The antibody in this exercise covers a patch of helices and loops on a bacterial methyltransferase. One loop offers exposed backbone and an aspartate, while another carries both positive and negative charges and runs into a helix bearing alanines and leucines.

The target sequence is: MSSRARIYDAVRGIPRGRVSTYGRVAASVGMPGHARQVGYALAALDGDSDVPWHRVVNARGEVSARSGDRTAEGLQRALLESEGVRFDARGRIDLERYLAS

The starting antibody, a pair of heavy and light variable domains, is: VH: QVQLVQSGAEVKKPGASVKVSCKASGYTSTNYLIHWVRQAPGQRLEWMGDIYPNGTVYGYNQKFKGRVTITRDTSASTAYMELSSLRSEDTAVYYCARYSPFRIPSWGQGTLVTVSS VL: DIVMTQSPLSLPVTPGEPASISCRSRQSLLTSDGGSALAWYLQKPGQSPQLLIYKGSNRDSGVPDRFSGSGSGTDFTLKISRVEAEDVGVYYCFQTYQSPLTFGGGTKLEIK

Backbone model:
């Protein structure tokens, strides 16, 4: 199984209304320190993929600040809000509350 | 097979309004963003605006602000674009397109709107 | 608005020969992940646009490998290594960096 396939499987395991981080996903698939590779794998997804890419945020609890695509950032937030995830005034998610185990 | 199917061609008089529908079929999720893009004869493609899954418009192209209303009915898997106060220069093919991160791979077939003066 | 300028406007090509299309943005489209918020579309006569390249250089699924995208920041190139008759149409670059999203003016590829 490719590293990309392992990443997608790990992300599929994140429950609705919960999040993980790029670094935690990387570590969970045997790739500690490779958070950037998780970001690349998620960016390669097809538009109708069932992989819940929107549930992966950065270590500060922010939707992808590494994208320069404003539409993608807005969509991620809207999807998380539809699942009951709340953002504070600075656009951050309380990871103690929402981080998946 | 996933598809975006748009309503049929329309002929309108100046000053009227038109509402184009875009139905998603074959998709299992309503968690997608829809763009509206038009193309006048012989002209470039022109982005009009987009709408989030929750029905909130992300943005309108300022060129069309005040005349364009984008909506969606999630229960019917359908997005709509309404253009009011039609003019002859609004004669164009209108496309809906489903957003995938970083790209727009899925487009509707287009809806020709002709505004006869 | 980010102005996108394409050249040439018309590109007559003999089948089997290469083609190269340029797109320039008035400001950088570079994203923090090292890619660019730039896509290439082909609109064949009478059809909806079809995606060729996203993020500046990534081919979409099912796009022949004779198509390649390169460039970064403000200057982008679409190359077709050997033009085929089915490649006829208008090529558009498209930026998704910021609203309003904008297309280039198009490059019409024709068989000579």
């Amino acid at each position: 199984m490719s590293s990309r396939a392992r990443i997608y499987d790990a992300v599929r395991g994140i429950p609705r209304g919960r999040v993980s981080t790029y670094g935690r996903v990387a570590a969970s698939v045997g790739m500690p320190g490779h958070a950037r590779q998780v970001g690349y794998a998620l960016a390669a997804l097809d538009g109708d993929s069932d992989v819940p890419w929107h549930r992966v945020v950065n270590a500060r609890g922010e939707v992808s600040a590494r994208s320069g695509d404003r539409t993608a950032e807005g969509l991620q937030r809207a999807l998380l809000e539809s699942e009951g995830v709340r953002f504070d005034a600075r656009g951050r998610i309380d990871l103690e509350r929402y981080l998946a185990s | 097979q996933v598809q975006l199917v748009q309503s049929g061609a329309e002929v309108k008089k100046p000053g009227a309004s038109v509402k184009v529908s875009c139905k998603a079929s074959g998709y299992t999720s309503t968690n997608y963003l829809i763009h509206w893009v038009r193309q006048a004869p012989g002209q470039r493609l022109e982005w009009m605006g987009d709408i989030y899954p929750n029905g909130t418009v992300y943005g309108y192209n300022q060129k069309f602000k005040g005349r364009v209303t984008i909506t969606r009915d999630t229960s019917a898997s359908t997005a709509y674009m309404e253009l009011s106060s039609l003019r002859s220069e609004d004669t164009a093919v209108y496309y809906c397109a489903r957003y995938s991160p970083f790209r727009i791979p899925s487009w509707g077939q287009g809806t020709l709107v002709t505004v006869s003066s | 608005d980010i102005v996108m300028t394409q050249s040439p406007l018309s590109l007559p090509v003999t089948p089997g020969e290469p083609a190269s299309i340029s797109c320039r943005s008035r400001q950088s489209l570079l994203t923090s992940d090292g890619g660019s918020a730039l896509a290439w579309y082909l609109q064949k006569p009478g059809q909806s646009p079809q995606l060729l390249i996203y993020k500046g250089s990534n081919r979409d699924s099912g796009v022949p490998d004779r198509f390649s995208g390169s460039g970064s920041g403000t200057d982008f190139t679409l190359k077709i290594s050997r033009v085929e008759a089915e490649d006829v149409g208008v090529y558009y670059c498209f930026q998704t960096y910021q609203s309003p999203l904008t297309f280039g003016g198009g490059t019409k590829l024709e068989i000579k």

Nothing here is measured in an experiment; structures and binding effects alike are computational predictions. Numbering runs sequentially along each chain, and antibody residues are always marked heavy or light.

At the start, the third heavy-chain loop, CDR-H3, reaches target Ala43, Gly47, Asp48 and Trp53. CDR-H2 lies along the target helix around Leu75, and the light chain meets the target loop around Gly68. Each trial makes one replacement in the reference, the best design so far.

## Trial 1: light 37

What happens on changing light alanine 37 to leucine, in CDR-L1? The modelled interaction stays about as strong. Alanine has no steady contact here, whereas leucine reaches target Asp69. Elsewhere, heavy Tyr58 loses its hydrogen bond to the backbone of target Arg70, and heavy Arg98 its salt bridge to target Asp48, so gains and losses may cancel.

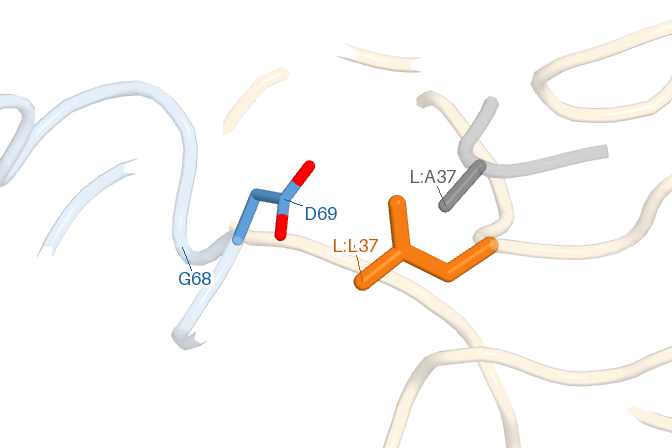
Light alanine 37 to leucine beside target Gly68 and Asp69, with the old side chain gray, the new one orange and target residues blue. Each close-up shows one of several predicted models, with close polar atoms joined by dashes; the text counts only contacts that most of the models share.

## Trial 2: light 99

How does light serine 99 to proline fare in CDR-L3? It is expected neither to help nor to hurt. Serine makes no lasting contact, and proline only grazes target Arg70. Proline restricts a loop's backbone, but that brings no evident benefit here.

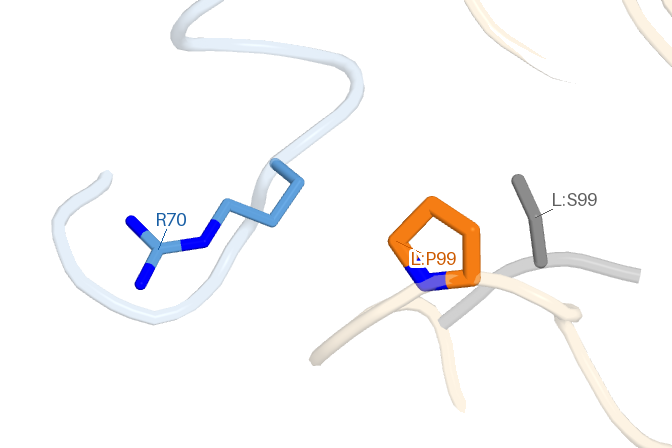
Light serine 99 to proline, with target Arg70.

## Trial 3: heavy 99

What does a larger ring do in CDR-H3, with heavy tyrosine 99 to tryptophan? The two designs are roughly level by the score. Tyrosine rests against target Thr71, Ala72 and Leu75, while tryptophan keeps only Thr71. A bigger side chain need not touch more of the target.

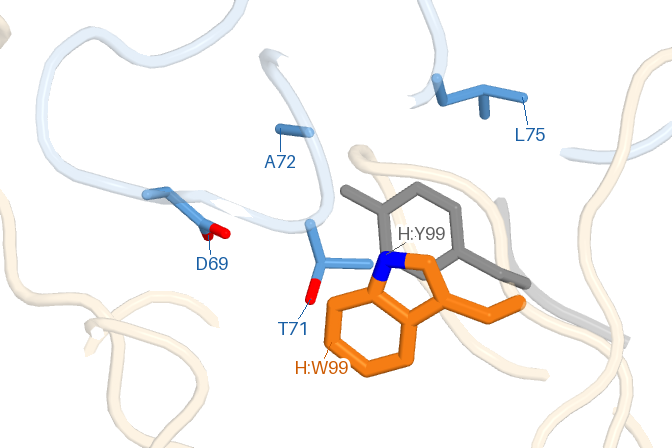
Heavy tyrosine 99 to tryptophan, with target Asp69, Thr71, Ala72 and Leu75.

## Trial 4: heavy 100

And next door, what of heavy serine 100 to lysine? This design is less likely to bind, by the model. Serine hydrogen-bonds to the backbone of target Gly47. With lysine, the complex cannot be placed reliably, so crowding by the long, charged side chain is only a guess.

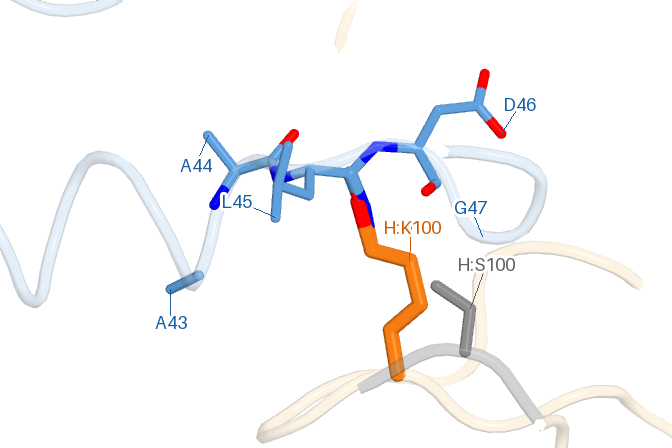
Heavy serine 100 to lysine, with target Ala43 through Gly47.

## Trial 5: light 33

What comes of lengthening an acid in CDR-L1, with light aspartate 33 to glutamate? Predicted binding hardly moves. Aspartate only brushes target Arg66, and glutamate brushes target Tyr40 and Ala65 instead. The charge is preserved, and neither side chain is firmly engaged.

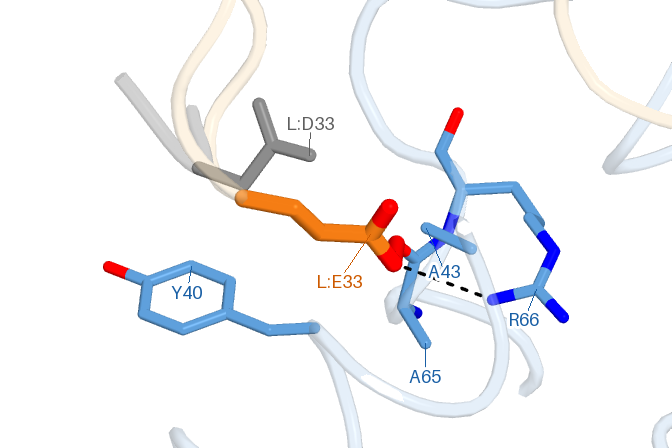
Light aspartate 33 to glutamate, with target Tyr40, Ala43, Ala65 and Arg66.

## Trial 6: heavy 100

What follows from heavy serine 100 to glycine? The modelled interface improves, and this design becomes the reference. Serine's hydrogen bond to target Gly47 disappears, but the neighbours gain: heavy Pro101 now lies against Gly47, and heavy Phe102 against target Leu42 and Trp53. Removing the side chain probably lets CDR-H3 settle its hydrophobic residues more closely.

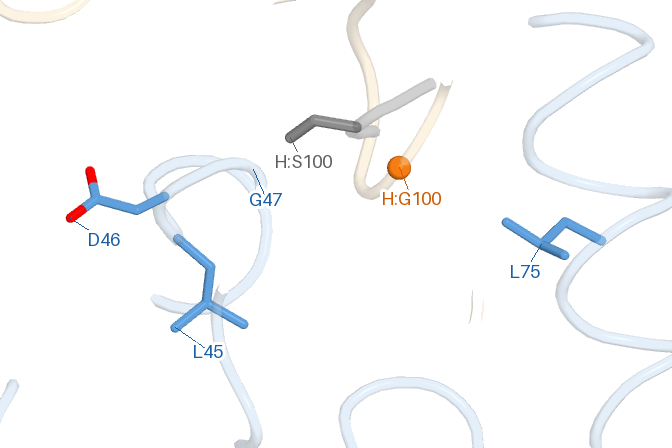
Heavy serine 100 to glycine, with target Leu45, Asp46, Gly47 and Leu75.

## Trial 7: light 37

With that glycine in place, how does light alanine 37 to leucine do? The modelled interaction gets much weaker. In this reference, alanine already touches target Asp69, so leucine adds no new partner, and heavy Thr28 loses its hydrogen bonds to target Asp48. Extra bulk at an established contact may displace distant parts of the antibody.

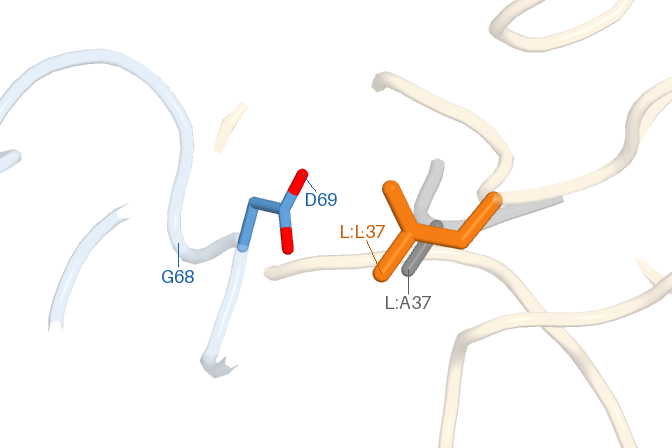
Light alanine 37 to leucine, with target Gly68 and Asp69.

## Trial 8: light 54

What about a framework replacement, light tyrosine 54 to leucine? It is expected to hurt badly. Tyrosine skims target Ala43 and Ala44, while leucine holds no steady contact. Heavy Tyr99 also comes away from target Ala72 and Leu75, which suggests that the framework ring helps position CDR-H3.

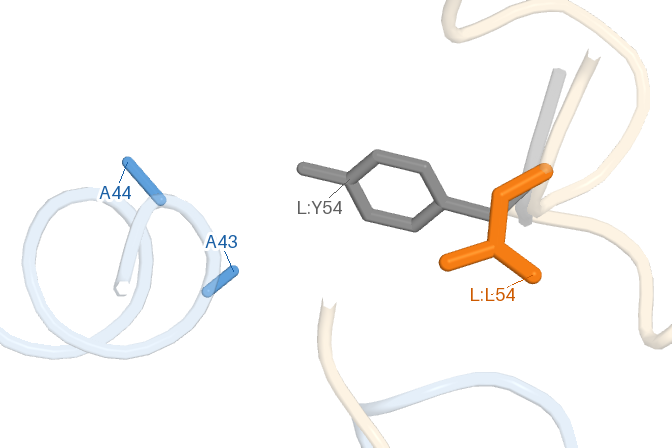
Light tyrosine 54 to leucine, with target Ala43 and Ala44.

## Trial 9: light 37

What does removing a methyl group do, with light alanine 37 to glycine? The modelled interface deteriorates sharply. Packing against target Asp69 gives way to a faint touch on target Gly68, and heavy Asp50 loses its salt bridge to target Arg70. In this reference, alanine seems to fill a space that glycine underfills and leucine overfills.

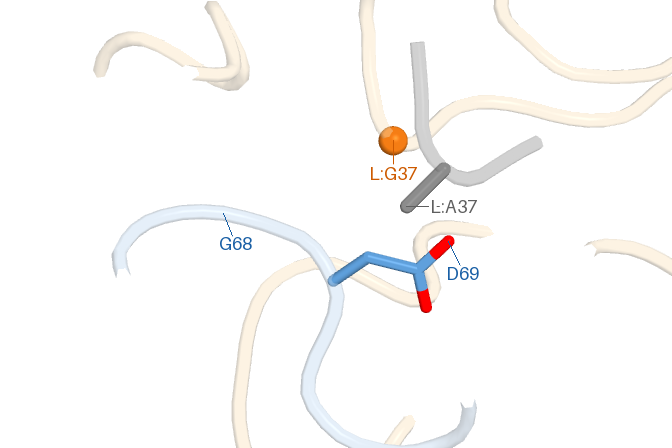
Light alanine 37 to glycine, with target Gly68 and Asp69.

## Trial 10: light 97

How does CDR-L3 respond to light tyrosine 97 to arginine? The design is more likely to bind, by the model, and becomes the reference. Tyrosine scarcely reaches target Arg70, whereas arginine lies against target Gly68 and hydrogen-bonds to its backbone. Light Thr31 also gains a hydrogen bond to target Arg66. A long, flexible donor may suit this loop's exposed carbonyls.

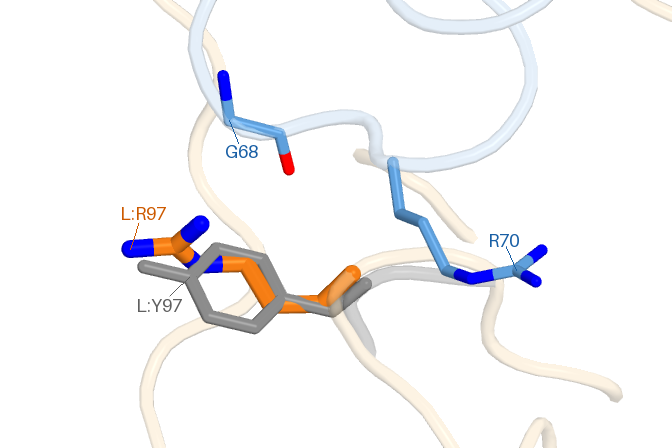
Light tyrosine 97 to arginine, with target Gly68 and Arg70.

## Trial 11: light 37

Alongside the new arginine, what does light alanine 37 to leucine give? The result is far inferior by the score. Both side chains touch target Asp69, but with leucine the antibody shifts, and target Arg70 loses its packing with heavy Trp47, salt bridge with heavy Asp50 and hydrogen bond with heavy Tyr58. Leucine appears to act as a wedge here.

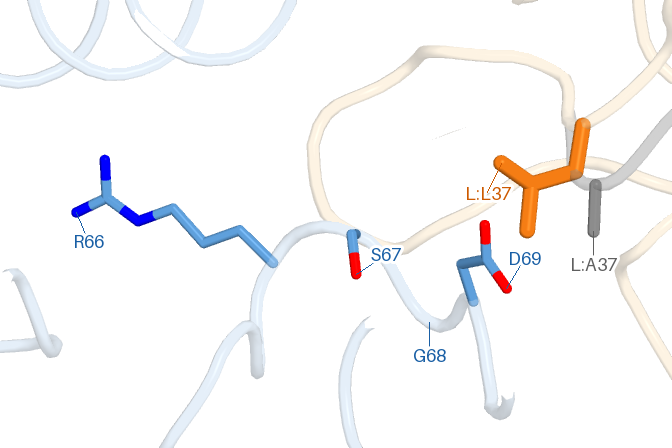
Light alanine 37 to leucine, with target Arg66 through Asp69.

## Trial 12: light 101

What is the effect of light leucine 101 to tyrosine, in CDR-L3? Binding becomes much less likely, by the model. Leucine only grazes target Arg70 and Thr71. Tyrosine presses against Arg70, which loses those same heavy-chain interactions and ends up near light Arg97. Repulsion between the positive charges may add to the cost.

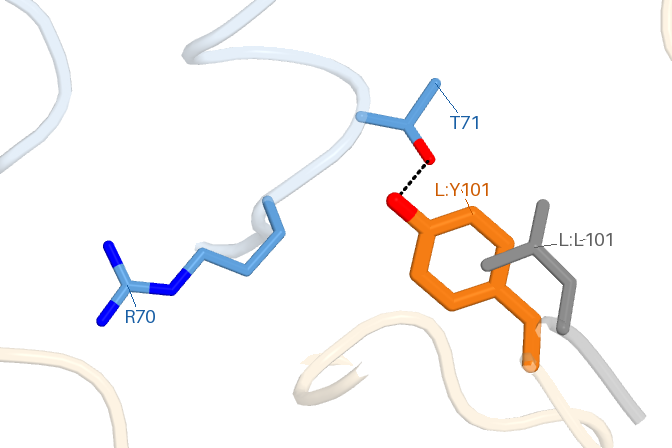
Light leucine 101 to tyrosine, with target Arg70 and Thr71.

## Trial 13: light 33

What if a ring replaces a charge, with light aspartate 33 to tyrosine? The modelled interaction gets far weaker. In this reference, aspartate forms a salt bridge with target Arg66. Tyrosine touches target Tyr40 and Arg66 but cannot pair charges, and heavy Thr28 and Ser29 lose hydrogen bonds to target Asp48. The added packing apparently cannot repay these polar losses.

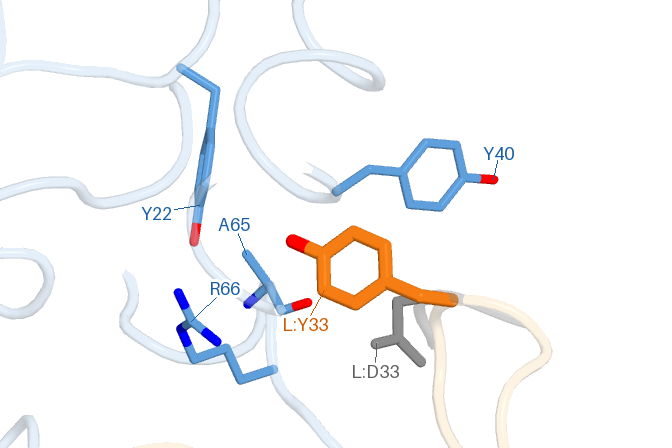
Light aspartate 33 to tyrosine, with target Tyr22, Tyr40, Ala65 and Arg66.

## Trial 14: heavy 52

Over in CDR-H2, how does heavy tyrosine 52 to leucine compare? It is superior by the score and is carried forward into the reference. Tyrosine lies on target Gly74 and Ala78, while leucine keeps only Ala78. A compact aliphatic side chain may suit this helix face, but the contacts do not explain the gain.

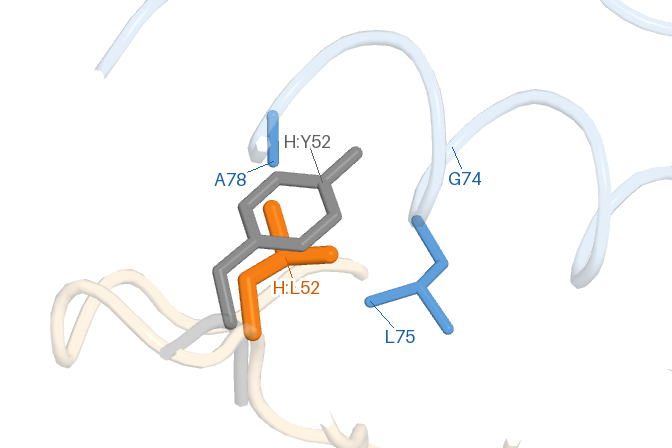
Heavy tyrosine 52 to leucine, with target Gly74, Leu75 and Ala78.

## Trial 15: heavy 100

Back in CDR-H3, what does heavy glycine 100 to lysine do? The replacement is expected to hurt. Lysine makes fuller contact with target Gly47 than glycine does, yet heavy Thr28 and Ser29 lose hydrogen bonds to neighbouring target Asp48. Together with trial 4, this suggests that a long, charged side chain disturbs the fit against this loop.

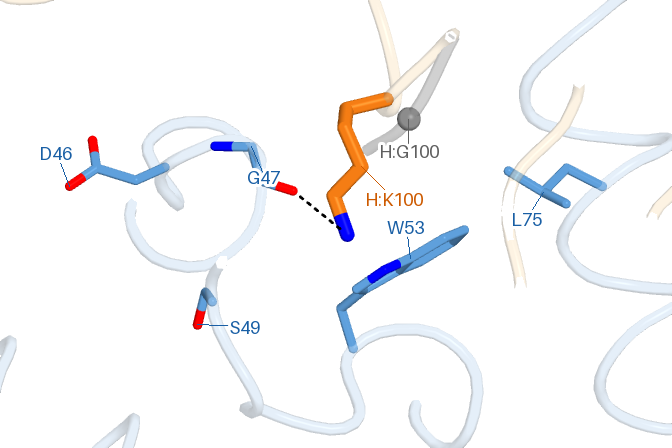
Heavy glycine 100 to lysine, with target Asp46, Gly47, Ser49, Trp53 and Leu75.

## Trial 16: light 101

With heavy Leu52 present, how does light leucine 101 to tyrosine fare? The design is about as likely to bind as the reference, by the model. Where leucine makes glancing contact, tyrosine leans on target Arg70 and hydrogen-bonds to target Thr71. Arg70 again parts from heavy Trp47 and Asp50, but keeps its bond to heavy Tyr58. These hydrogen bonds may explain the difference from trial 12.

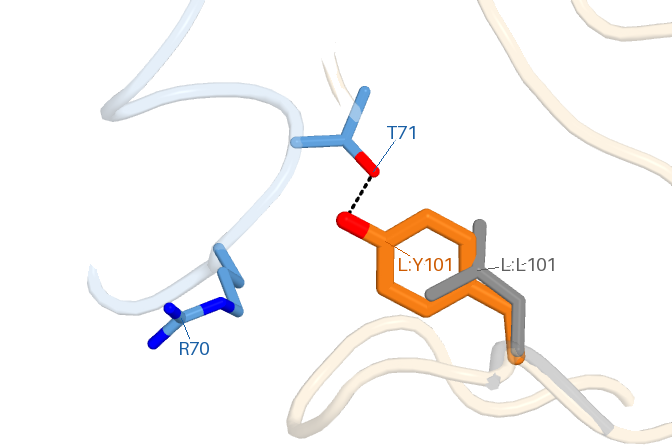
Light leucine 101 to tyrosine, with target Arg70 and Thr71.

## Trial 17: light 99

What does a longer polar side chain bring, with light serine 99 to glutamine? The modelled interface is no better and no worse. Both residues sit against target Arg70. That arginine gains a hydrogen bond to heavy Tyr58 but loses heavy Trp47 and Asp50, apparently an even trade.

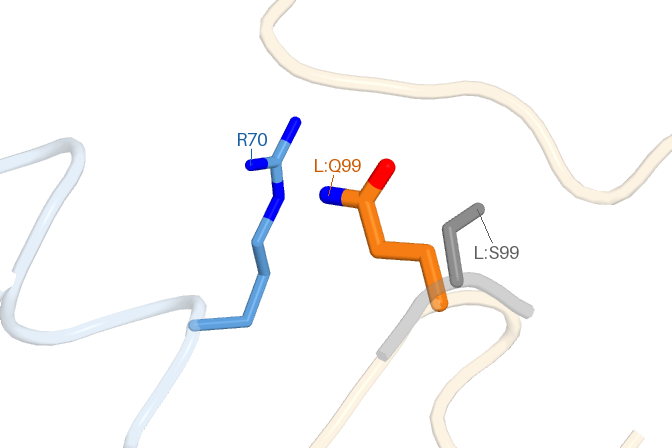
Light serine 99 to glutamine, with target Arg70.

## Trial 18: light 99

How does light serine 99 to proline do in this reference? Predicted binding is essentially unchanged. Proline contacts target Arg70 as serine does, although heavy Trp47 slips away from that arginine. The position seems tolerant of quite different side chains.

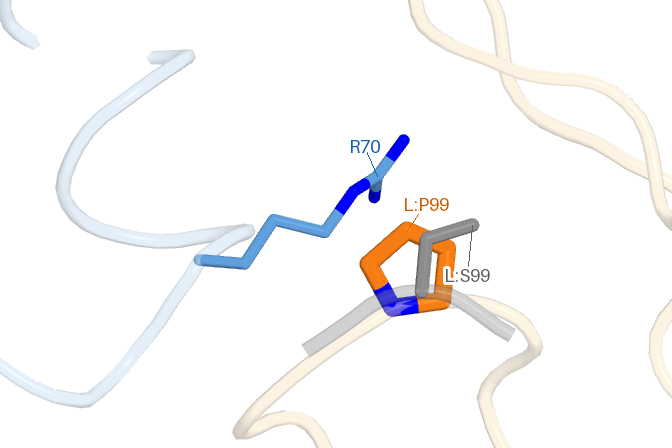
Light serine 99 to proline, with target Arg70.

## The resulting design

The best design is the one from trial 14, combining heavy serine 100 to glycine, light tyrosine 97 to arginine and heavy tyrosine 52 to leucine. By the model, it is far more likely to bind than the starting antibody, and its interface is predicted with confidence.

Its sequence is: VH: QVQLVQSGAEVKKPGASVKVSCKASGYTSTNYLIHWVRQAPGQRLEWMGDILPNGTVYGYNQKFKGRVTITRDTSASTAYMELSSLRSEDTAVYYCARYGPFRIPSWGQGTLVTVSS VL: DIVMTQSPLSLPVTPGEPASISCRSRQSLLTSDGGSALAWYLQKPGQSPQLLIYKGSNRDSGVPDRFSGSGSGTDFTLKISRVEAEDVGVYYCFQTRQSPLTFGGGTKLEIK

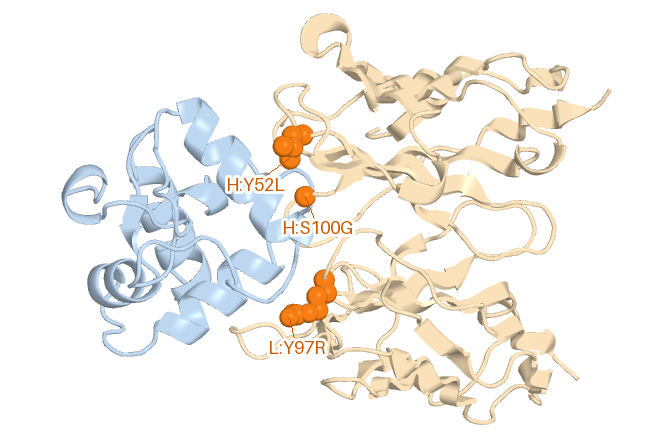
The whole final complex, with the target pale blue, the antibody pale orange and the side chains that differ from the start as orange spheres.

## What this target wants

The predictions favor a binder that holds two polar anchors. Target Asp48 takes hydrogen bonds from heavy Thr28 and Ser29 and a salt bridge from heavy Arg98. Target Arg70 takes an acid, heavy Asp50, with aromatic support from heavy Trp47 and Tyr58 and backbone hydrogen bonds from light Thr96 and Arg97. Nonpolar packing completes the interface: heavy Pro101 and Phe102 around target Trp53, and heavy Leu52, Pro53 and Tyr99 along the helix.

At the positions tried, the predictions favor glycine at heavy 100, leucine over tyrosine at heavy 52, arginine at light 97, alanine at light 37, an acid at light 33 and tyrosine at light 54. Light 99 accepts serine, proline or glutamine. They disfavor lysine at heavy 100, and tyrosine at light 101 is neutral at best. Above all, they argue against bulk that adds a local contact at the expense of an anchor, and against assuming that a replacement tolerated in one reference stays harmless in the next.